The target was an ATP-grasp domain-containing protein from Nitrosopumilus sp.

Target sequence: MITGSEEVILGIKRDPSFGPVLMFGLGGIYVEIFKDISFGVAPLSYKEARKMIEKTSAYRILKGSRGRAPRDIDKIVDSLIRLGQLAIDYPQIQELDINPLFVLDEGQGSIIGDARMLLKN

Starting nanobody, numbered sequentially along the chain: QVQLVESGGGLVQAGGSLRLSCAASGISLGMSFVAWYRQDPGKQRALVARILTGSLIAYDDSVKGRFTISRDNAKNTVHLQMNSLKPEDTAVYYCNALDFLTGDEYWGQGTQVTVSS

Co-folded model of the target and the binder:
């Protein structure tokens, strides 16, 4: 557990109908309980990746409230864009997720808690 | 246990409408690719419509403009509104869910749609 962070999940799954699809949401059981997730199709622009985050209730937590400083949303945006590009550059990647990603304060980046990848045979 | 239960099938006259529903338990459809497939006797299941989000929807060309797939996350259901039905739409319709996180795939038991001339 990383003190002073928020946990999020980033995912990629290749879909026959939509191509490489990214997912963003709050980590842990929150994503399953509240169904508060967003999706985007690679490649992502900065604006598209930011919109994925802003659509979720995670955004209110991440941007800070009640005097708490914001978390590093720009790092999440960058991570989404780079994961999308990874899926484009490596068609053999069927699935990849980072769960949790520990998001630190603005400007301080993130820490990967766990990552899983499935390659197509 | 994961369970998908289709409902809303039946007999309808050509030009009529039906609304199919797929109710899920044990998984969140909001975190799944959800699809409707249909199967004629002796043939493989064919994709009719697939949804991930309100803006990520795909249809088979033969149903575009007549069928609409939608999701109700609060009720954990997916629907297929079928309008302007034709005899060639007669088939068993199956709900399919592919969980985004686990990669697990689930199928319902199917519901019969019969369109008479």
């Amino acid at each position: 557990m990383i003190t002073g962070s928020e946990e999020v999940i980033l995912g990629i799954k290749r879909d026959p109908s939509f191509g490489p699809v990214l997912m963003f949401g709050l980590g842990g059981i929150y994503v399953e309980i509240f169904k508060d997730i967003s999706f985007g199709v690679a490649p992502l622009s900065y604006k598209e990746a930011r919109k994925m985050i802003e659509k979720t209730s995670a955004y209110r937590i991440l941007k800070g409230s009640r005097g708490r400083a914001p978390r590093d949303i720009d790092k999440i945006v960058d991570s989404l864009i780079r994961l999308g590009q990874l899926a484009i550059d490596y068609p053999q990647i069927q699935e990849l997720d980072i769960n949790p990603l520990f998001v630190l304060d603005e400007g301080q980046g993130s820490i990967i808690g766990d990552a899983r990848m499935l390659l197509k045979n | 246990q994961v369970q998908l239960v289709e409902s809303g099938g039946g007999l309808v006259q050509a030009g009529g409408s039906l609304r199919l529903s797929c109710a899920a338990s044990g998984i969140s459809l909001g975190m799944s690719f959800v699809a409707w497939y249909r199967q004629d006797p002796g043939k493989q299941r064919a994709l009719v419509a697939r949804i991930l989000t309100g803006s990520l929807i795909a249809y088979d060309d033969s149903v575009k403009g007549r069928f609409t797939i939608s999701r109700d996350n609060a009720k954990n259901t997916v629907h297929l509104q079928m309008n302007s039905l034709k005899p060639e739409d007669t088939a068993v319709y199956y709900c399919n869910a592919l969980d985004f996180l686990t990669g697990d795939e689930y199928w319902g038991q199917g519901t019969q749609v019969t369109v008479s001339s």

All structures and outcomes here were predicted rather than measured, and real binding may differ.

## Mutant 1

Changing the binder's glycine 30 to arginine, methionine 31 to isoleucine and threonine 53 to aspartate strengthened predicted binding, and this mutant became the incumbent, the design on which further mutations were made. Where glycine had only grazed the target, Arg30 hydrogen-bonded to the backbone of target Phe34 and Lys35. Ile31 traded target Val31 and Glu32 for Lys35, while Asp53 loosened a contact with target Phe39. The new hydrogen bonds may have helped, but no mutation was tested alone.

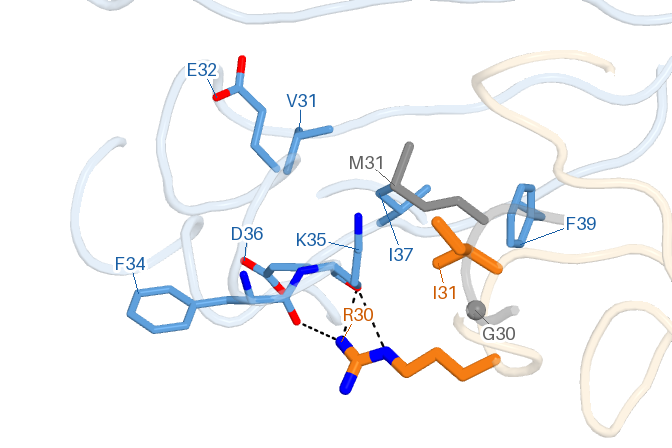
Methionine 31 to isoleucine and glycine 30 to arginine near target Phe34, Lys35 and Ile37, with old side chains gray, new ones orange and target residues blue. Here and below, any dashes link polar atoms that lie close in one sampled model; the discussion ignores those that don't recur across predictions.

## Mutant 2

Predicted binding was far weaker with arginine 50 to alanine, leucine 52 to serine and aspartate 53 to asparagine. In the incumbent, Arg50 formed a salt bridge with target Asp15 and Leu52 lay against target Phe39. The smaller side chains presumably gave up both, though the mutant could not be placed reliably.

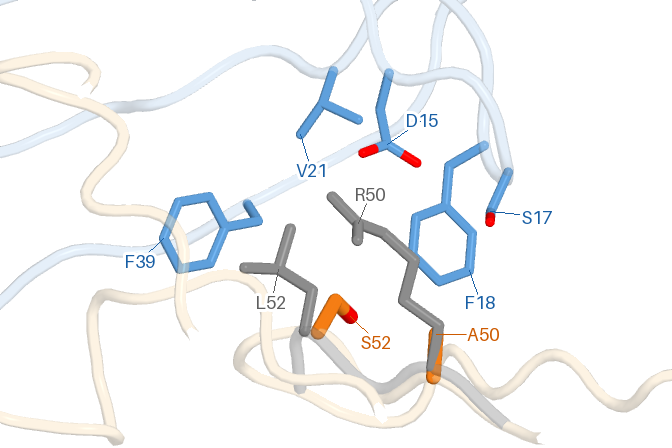
Arginine 50 to alanine and leucine 52 to serine, overlaid on the incumbent's pose near target Asp15 and Phe39.

## Mutant 3

Valine 34 to threonine, leucine 98 to arginine and aspartate 99 to histidine gave stronger predicted binding and were carried forward. None of the old residues had steadily touched the target, nor did Thr34. Arg98, however, formed a salt bridge with target Asp15, and His99 hydrogen-bonded to target Glu32. Pairing with these acids apparently outweighed placing Arg98 near the like charge of target Lys13.

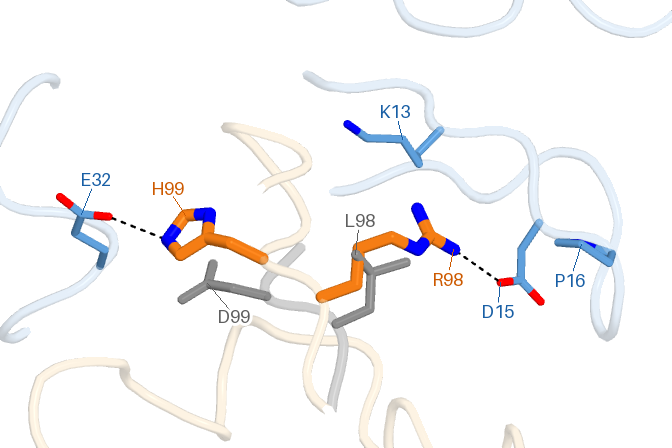
Leucine 98 to arginine and aspartate 99 to histidine with target Lys13, Asp15 and Glu32.

## Mutant 4

Arginine 30 to proline, leucine 56 to methionine and phenylalanine 100 to aspartate greatly weakened predicted binding. Binder Phe100 had nestled among target Lys13, Val21, Met23 and Phe39. Aspartate kept the backbone hydrogen bond to target Lys13 but otherwise leaned only on Ile37. A small charged group probably suited this greasy patch poorly.

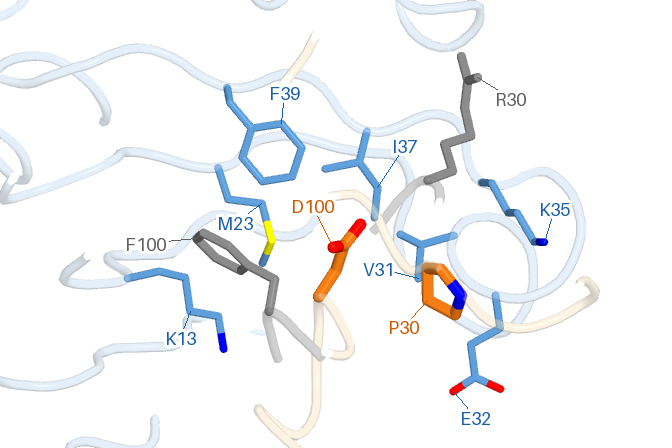
Phenylalanine 100 to aspartate and arginine 30 to proline near target Lys13, Met23 and Ile37.

## Mutant 5

With leucine 52 to arginine, leucine 56 to tryptophan and phenylalanine 100 to leucine, predicted binding fell steeply. All three original side chains had covered hydrophobic target surface, with Leu56 resting on target Phe18 and Val41. No dependable pose emerged to show which change mattered most.

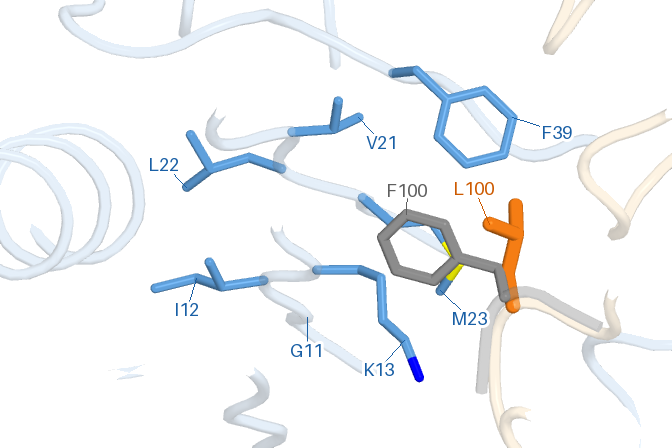
Phenylalanine 100 to leucine, superimposed on the incumbent's pose beside target Val21, Met23 and Phe39.

## Mutant 6

Arginine 50 to isoleucine, arginine 98 to asparagine and glycine 103 to aspartate made predicted binding much weaker. The binder adopted a different pose, in which Ile50 met target Phe34 and neither Asn98 nor Asp103 found a steady partner. The arginines had engaged target Asp15, Ser17 and Phe18, and may have helped orient the nanobody.

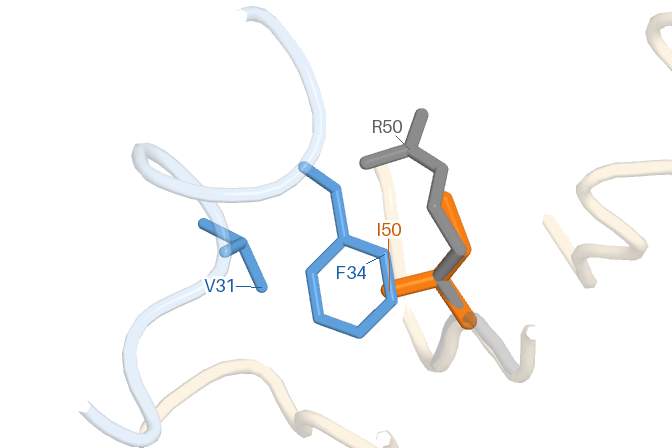
Arginine 50 to isoleucine near target Val31 and Phe34, with the old binder laid onto the new pose.

## Mutant 7

Predicted binding weakened sharply after arginine 50 to aspartate, leucine 52 to glutamine and phenylalanine 100 to serine. The modelled complex was uncertain, but an acid near target Asp15 and polar groups facing target Phe39 were plausible liabilities.

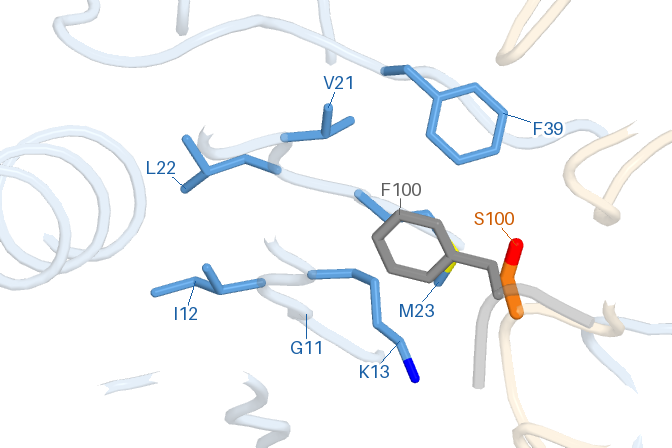
Phenylalanine 100 to serine, overlaid on the incumbent's pose near target Val21, Met23 and Phe39.

## Mutant 8

Leucine 52 to isoleucine, phenylalanine 100 to glutamine and glycine 103 to lysine left predicted binding far weaker. Without a trustworthy pose, the causes could only be inferred: the binder had lost the ring covering target Met23 and added positive charge near target Lys13.

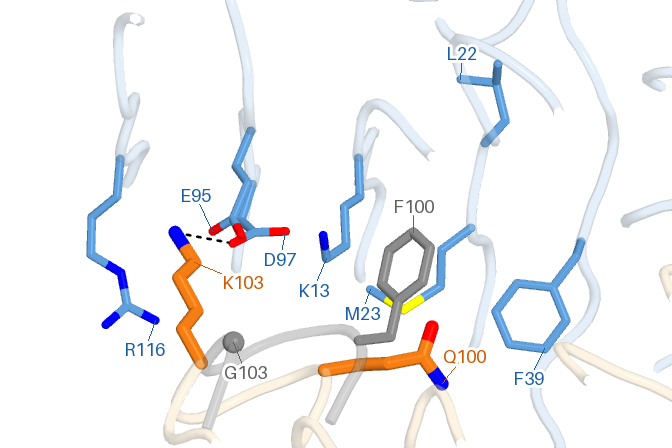
Phenylalanine 100 to glutamine and glycine 103 to lysine with target Lys13, Met23 and Glu95.

## Mutant 9

Serine 28 to arginine, arginine 98 to lysine and phenylalanine 100 to alanine produced much weaker predicted binding. Ala100 retained the backbone bond and a contact with target Phe39 but no longer reached Val21 or Met23. Lys98 kept the positive charge yet lost the salt bridge to target Asp15. New contacts, including Arg28 against target Lys35, evidently did not compensate.

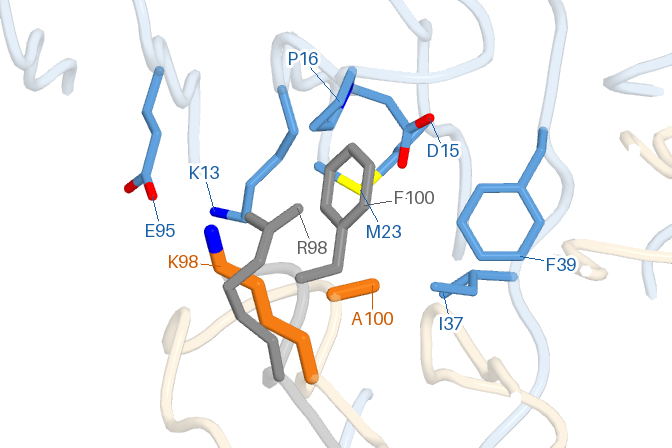
Phenylalanine 100 to alanine and arginine 98 to lysine near target Asp15, Met23 and Phe39.

## Mutant 10

Predicted binding was essentially unchanged by arginine 30 to histidine and aspartate 53 to glutamate, so the incumbent stayed. His30 settled against target Lys35 and Ile37, which arginine had only brushed in the incumbent, and Glu53 met target Phe39 as aspartate had. Both positions seemed to allow some variation.

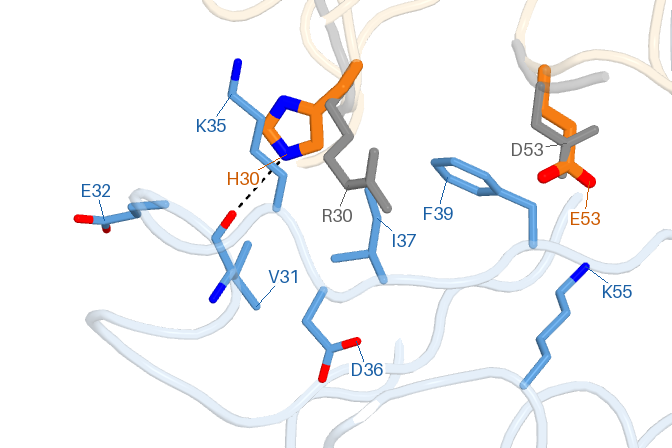
Arginine 30 to histidine and aspartate 53 to glutamate beside target Lys35, Ile37 and Phe39.

## Mutant 11

Phenylalanine 33 to arginine and phenylalanine 100 to asparagine weakened predicted binding severely. Arg33 paired with target Asp15, while binder Arg98 switched from that acid to target Glu95. Of the side-chain packing that the two rings had supplied, only a contact with target Phe39 remained, suggesting that an added salt bridge could not replace buried aromatic surface.

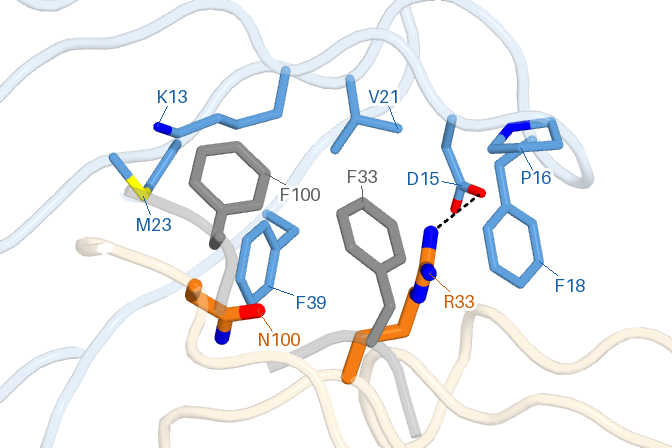
Phenylalanine 100 to asparagine and phenylalanine 33 to arginine with target Asp15, Phe18 and Phe39.

## Mutant 12

Arginine 30 to tyrosine, leucine 52 to tryptophan and arginine 98 to histidine gave far weaker predicted binding. Each new side chain made hydrogen bonds, and Trp52 spread across target Lys13, Asp15, Val21 and Phe39. Yet the salt bridge from position 98 disappeared, binder Phe33 left target Asp15 and Phe18, and binder Arg50 released target Ser17. The bulky indole may have displaced its neighbors.

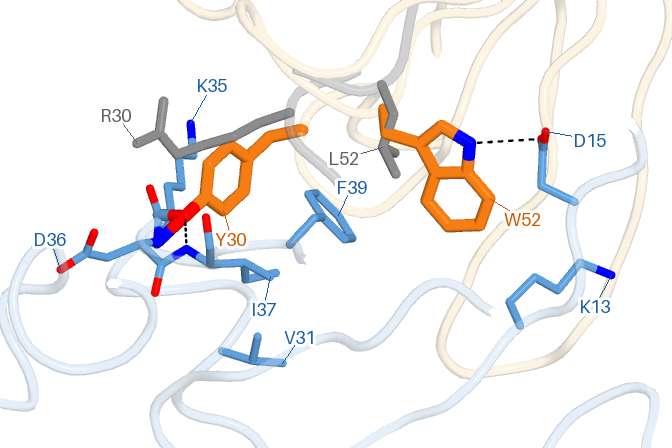
Arginine 30 to tyrosine and leucine 52 to tryptophan near target Asp15, Lys35 and Phe39.

## Mutant 13

Leucine 52 to serine and leucine 101 to isoleucine brought a large drop in predicted binding. Binder Leu101 had rested on target Ile9 and Met23, and Leu52 on target Phe39. Altered branching or lost hydrophobic cover could have been responsible, but the pose was too uncertain to tell.

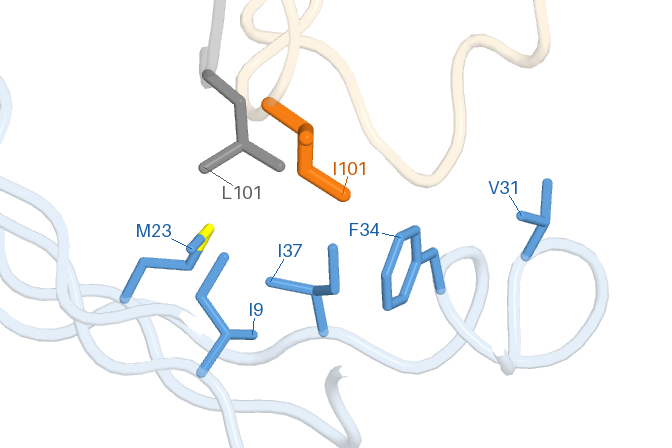
Leucine 101 to isoleucine beside target Ile9 and Met23.

## Mutant 14

With glycine 54 to aspartate and glycine 103 to serine, predicted binding grew stronger, and the mutant became the incumbent. Gly103 had scarcely reached target Lys13, whereas Ser103 hydrogen-bonded to both target Lys13 and Glu95. A small hydroxyl, able to donate and accept, plausibly suited this charged pair. Asp54 made no lasting contact, although a contribution could not be excluded.

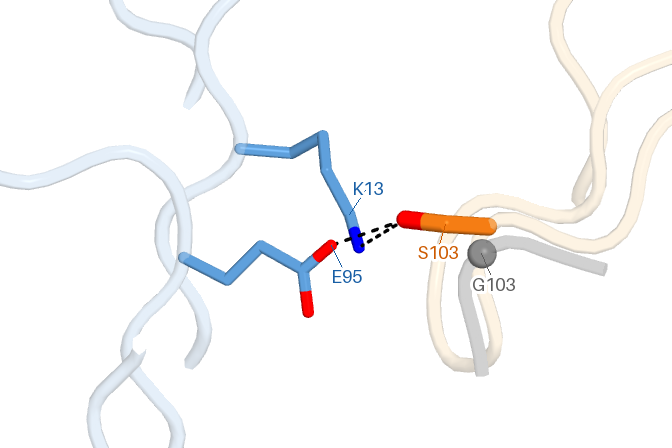
Glycine 103 to serine with target Lys13 and Glu95.

## Mutant 15

Leucine 52 to tyrosine, aspartate 53 to glutamate and isoleucine 57 to valine made predicted binding far weaker. Tyr52 hydrogen-bonded to target Asp15, Glu53 paired with target Lys55, and Val57 remained peripheral. However, the pose shifted and binder Phe33 lost target Asp15 and Phe18, again suggesting crowding by a large ring at position 52.

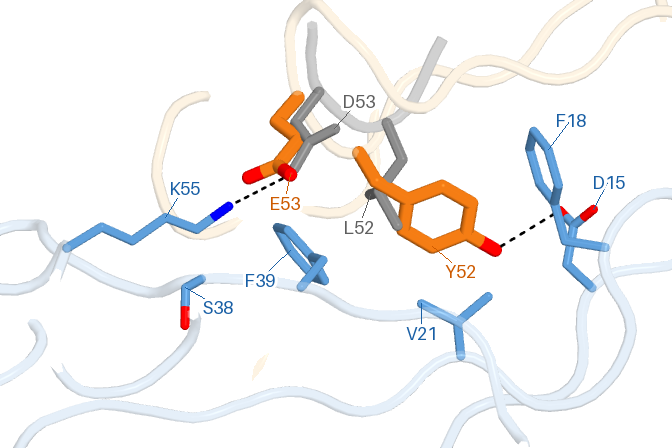
Leucine 52 to tyrosine and aspartate 53 to glutamate near target Asp15, Phe39 and Lys55.

## Mutant 16

Predicted binding was much weaker for isoleucine 31 to leucine, arginine 50 to phenylalanine and leucine 56 to isoleucine. No reliable arrangement was found. Phenylalanine could not reproduce Arg50's salt bridge to target Asp15 or its hydrogen bond to Ser17, though the two subtler mutations might also have disturbed the fit.

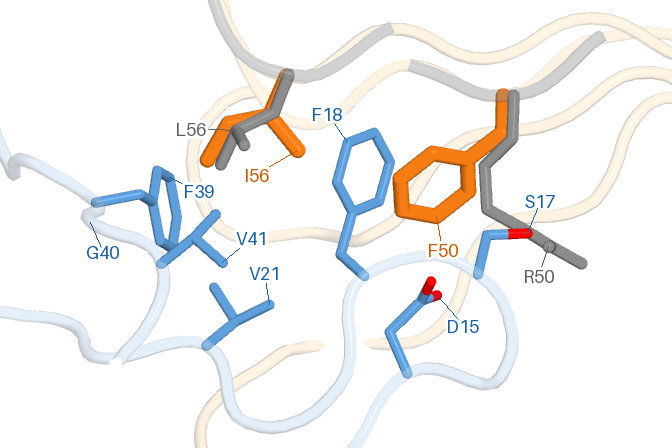
Leucine 56 to isoleucine and arginine 50 to phenylalanine with target Asp15, Ser17, Phe18 and Val41.

## Mutant 17

Phenylalanine 33 to tyrosine and leucine 56 to phenylalanine greatly weakened predicted binding. Phe56 added contacts with target Phe39 and Gly40, but Tyr33 lost target Phe18 and Val21, and binder Ile31 parted from target Met23. The larger side chains probably upset an already close fit.

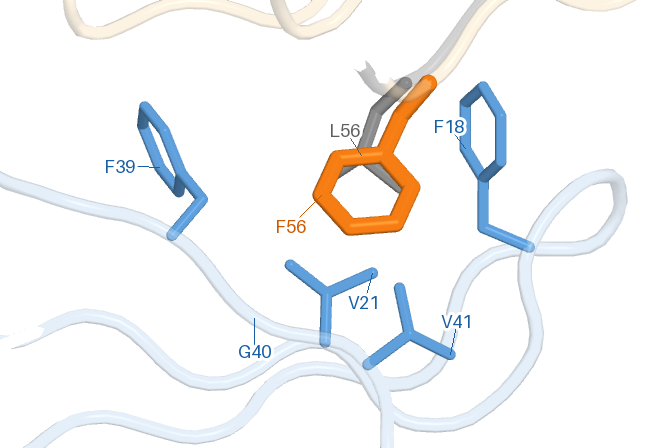
Leucine 56 to phenylalanine beside target Phe18, Phe39 and Val41.

## What the predictions favored

The best design was mutant 14, with far stronger predicted binding than the starting nanobody and a confidently modelled interface. It combined the mutations of mutants 1, 3 and 14.

Final sequence: QVQLVESGGGLVQAGGSLRLSCAASGISLRISFTAWYRQDPGKQRALVARILDDSLIAYDDSVKGRFTISRDNAKNTVHLQMNSLKPEDTAVYYCNARHFLTSDEYWGQGTQVTVSS

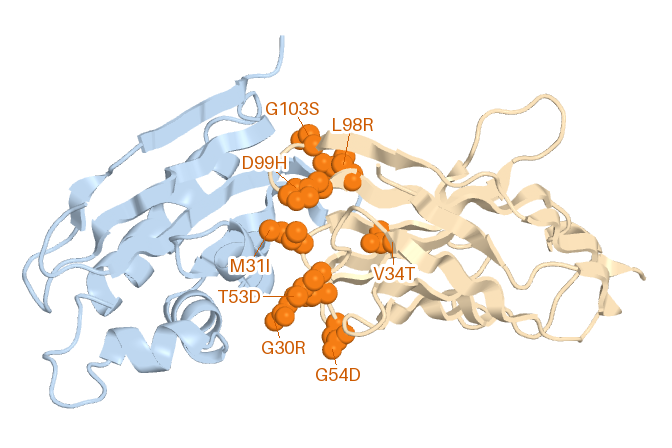
The final complex, with the target pale blue, the binder pale orange and side chains that differ from the start as orange spheres.

The predictions favored a closely fitted hydrophobic center. The binder's aromatic Phe100 covered target Val21, Met23 and Phe39, and its Phe33 lay against target Lys13, Asp15, Phe18 and Val21. Medium-sized aliphatic side chains completed the cover: Leu52 on target Val21 and Phe39, Leu56 on target Phe18 and Val41, and Leu101 on target Ile9 and Met23. Around this center, the preferred polar groups were arginines at binder positions 50 and 98 for target Asp15, and a small hydroxyl at 103 for target Lys13 and Glu95. Binder positions 30 and 53 appeared more forgiving.

Every mutant that replaced binder Phe33, Arg50, Leu52, Leu56, Arg98, Phe100 or Leu101 was predicted to bind far more weakly, although each carried other mutations too. The predictions thus argued against small or polar residues in the center, larger rings at 52 or 56, and new contacts gained at the expense of established ones. The predicted gains came with keeping the center intact and giving polar partners to positions that had made little contact.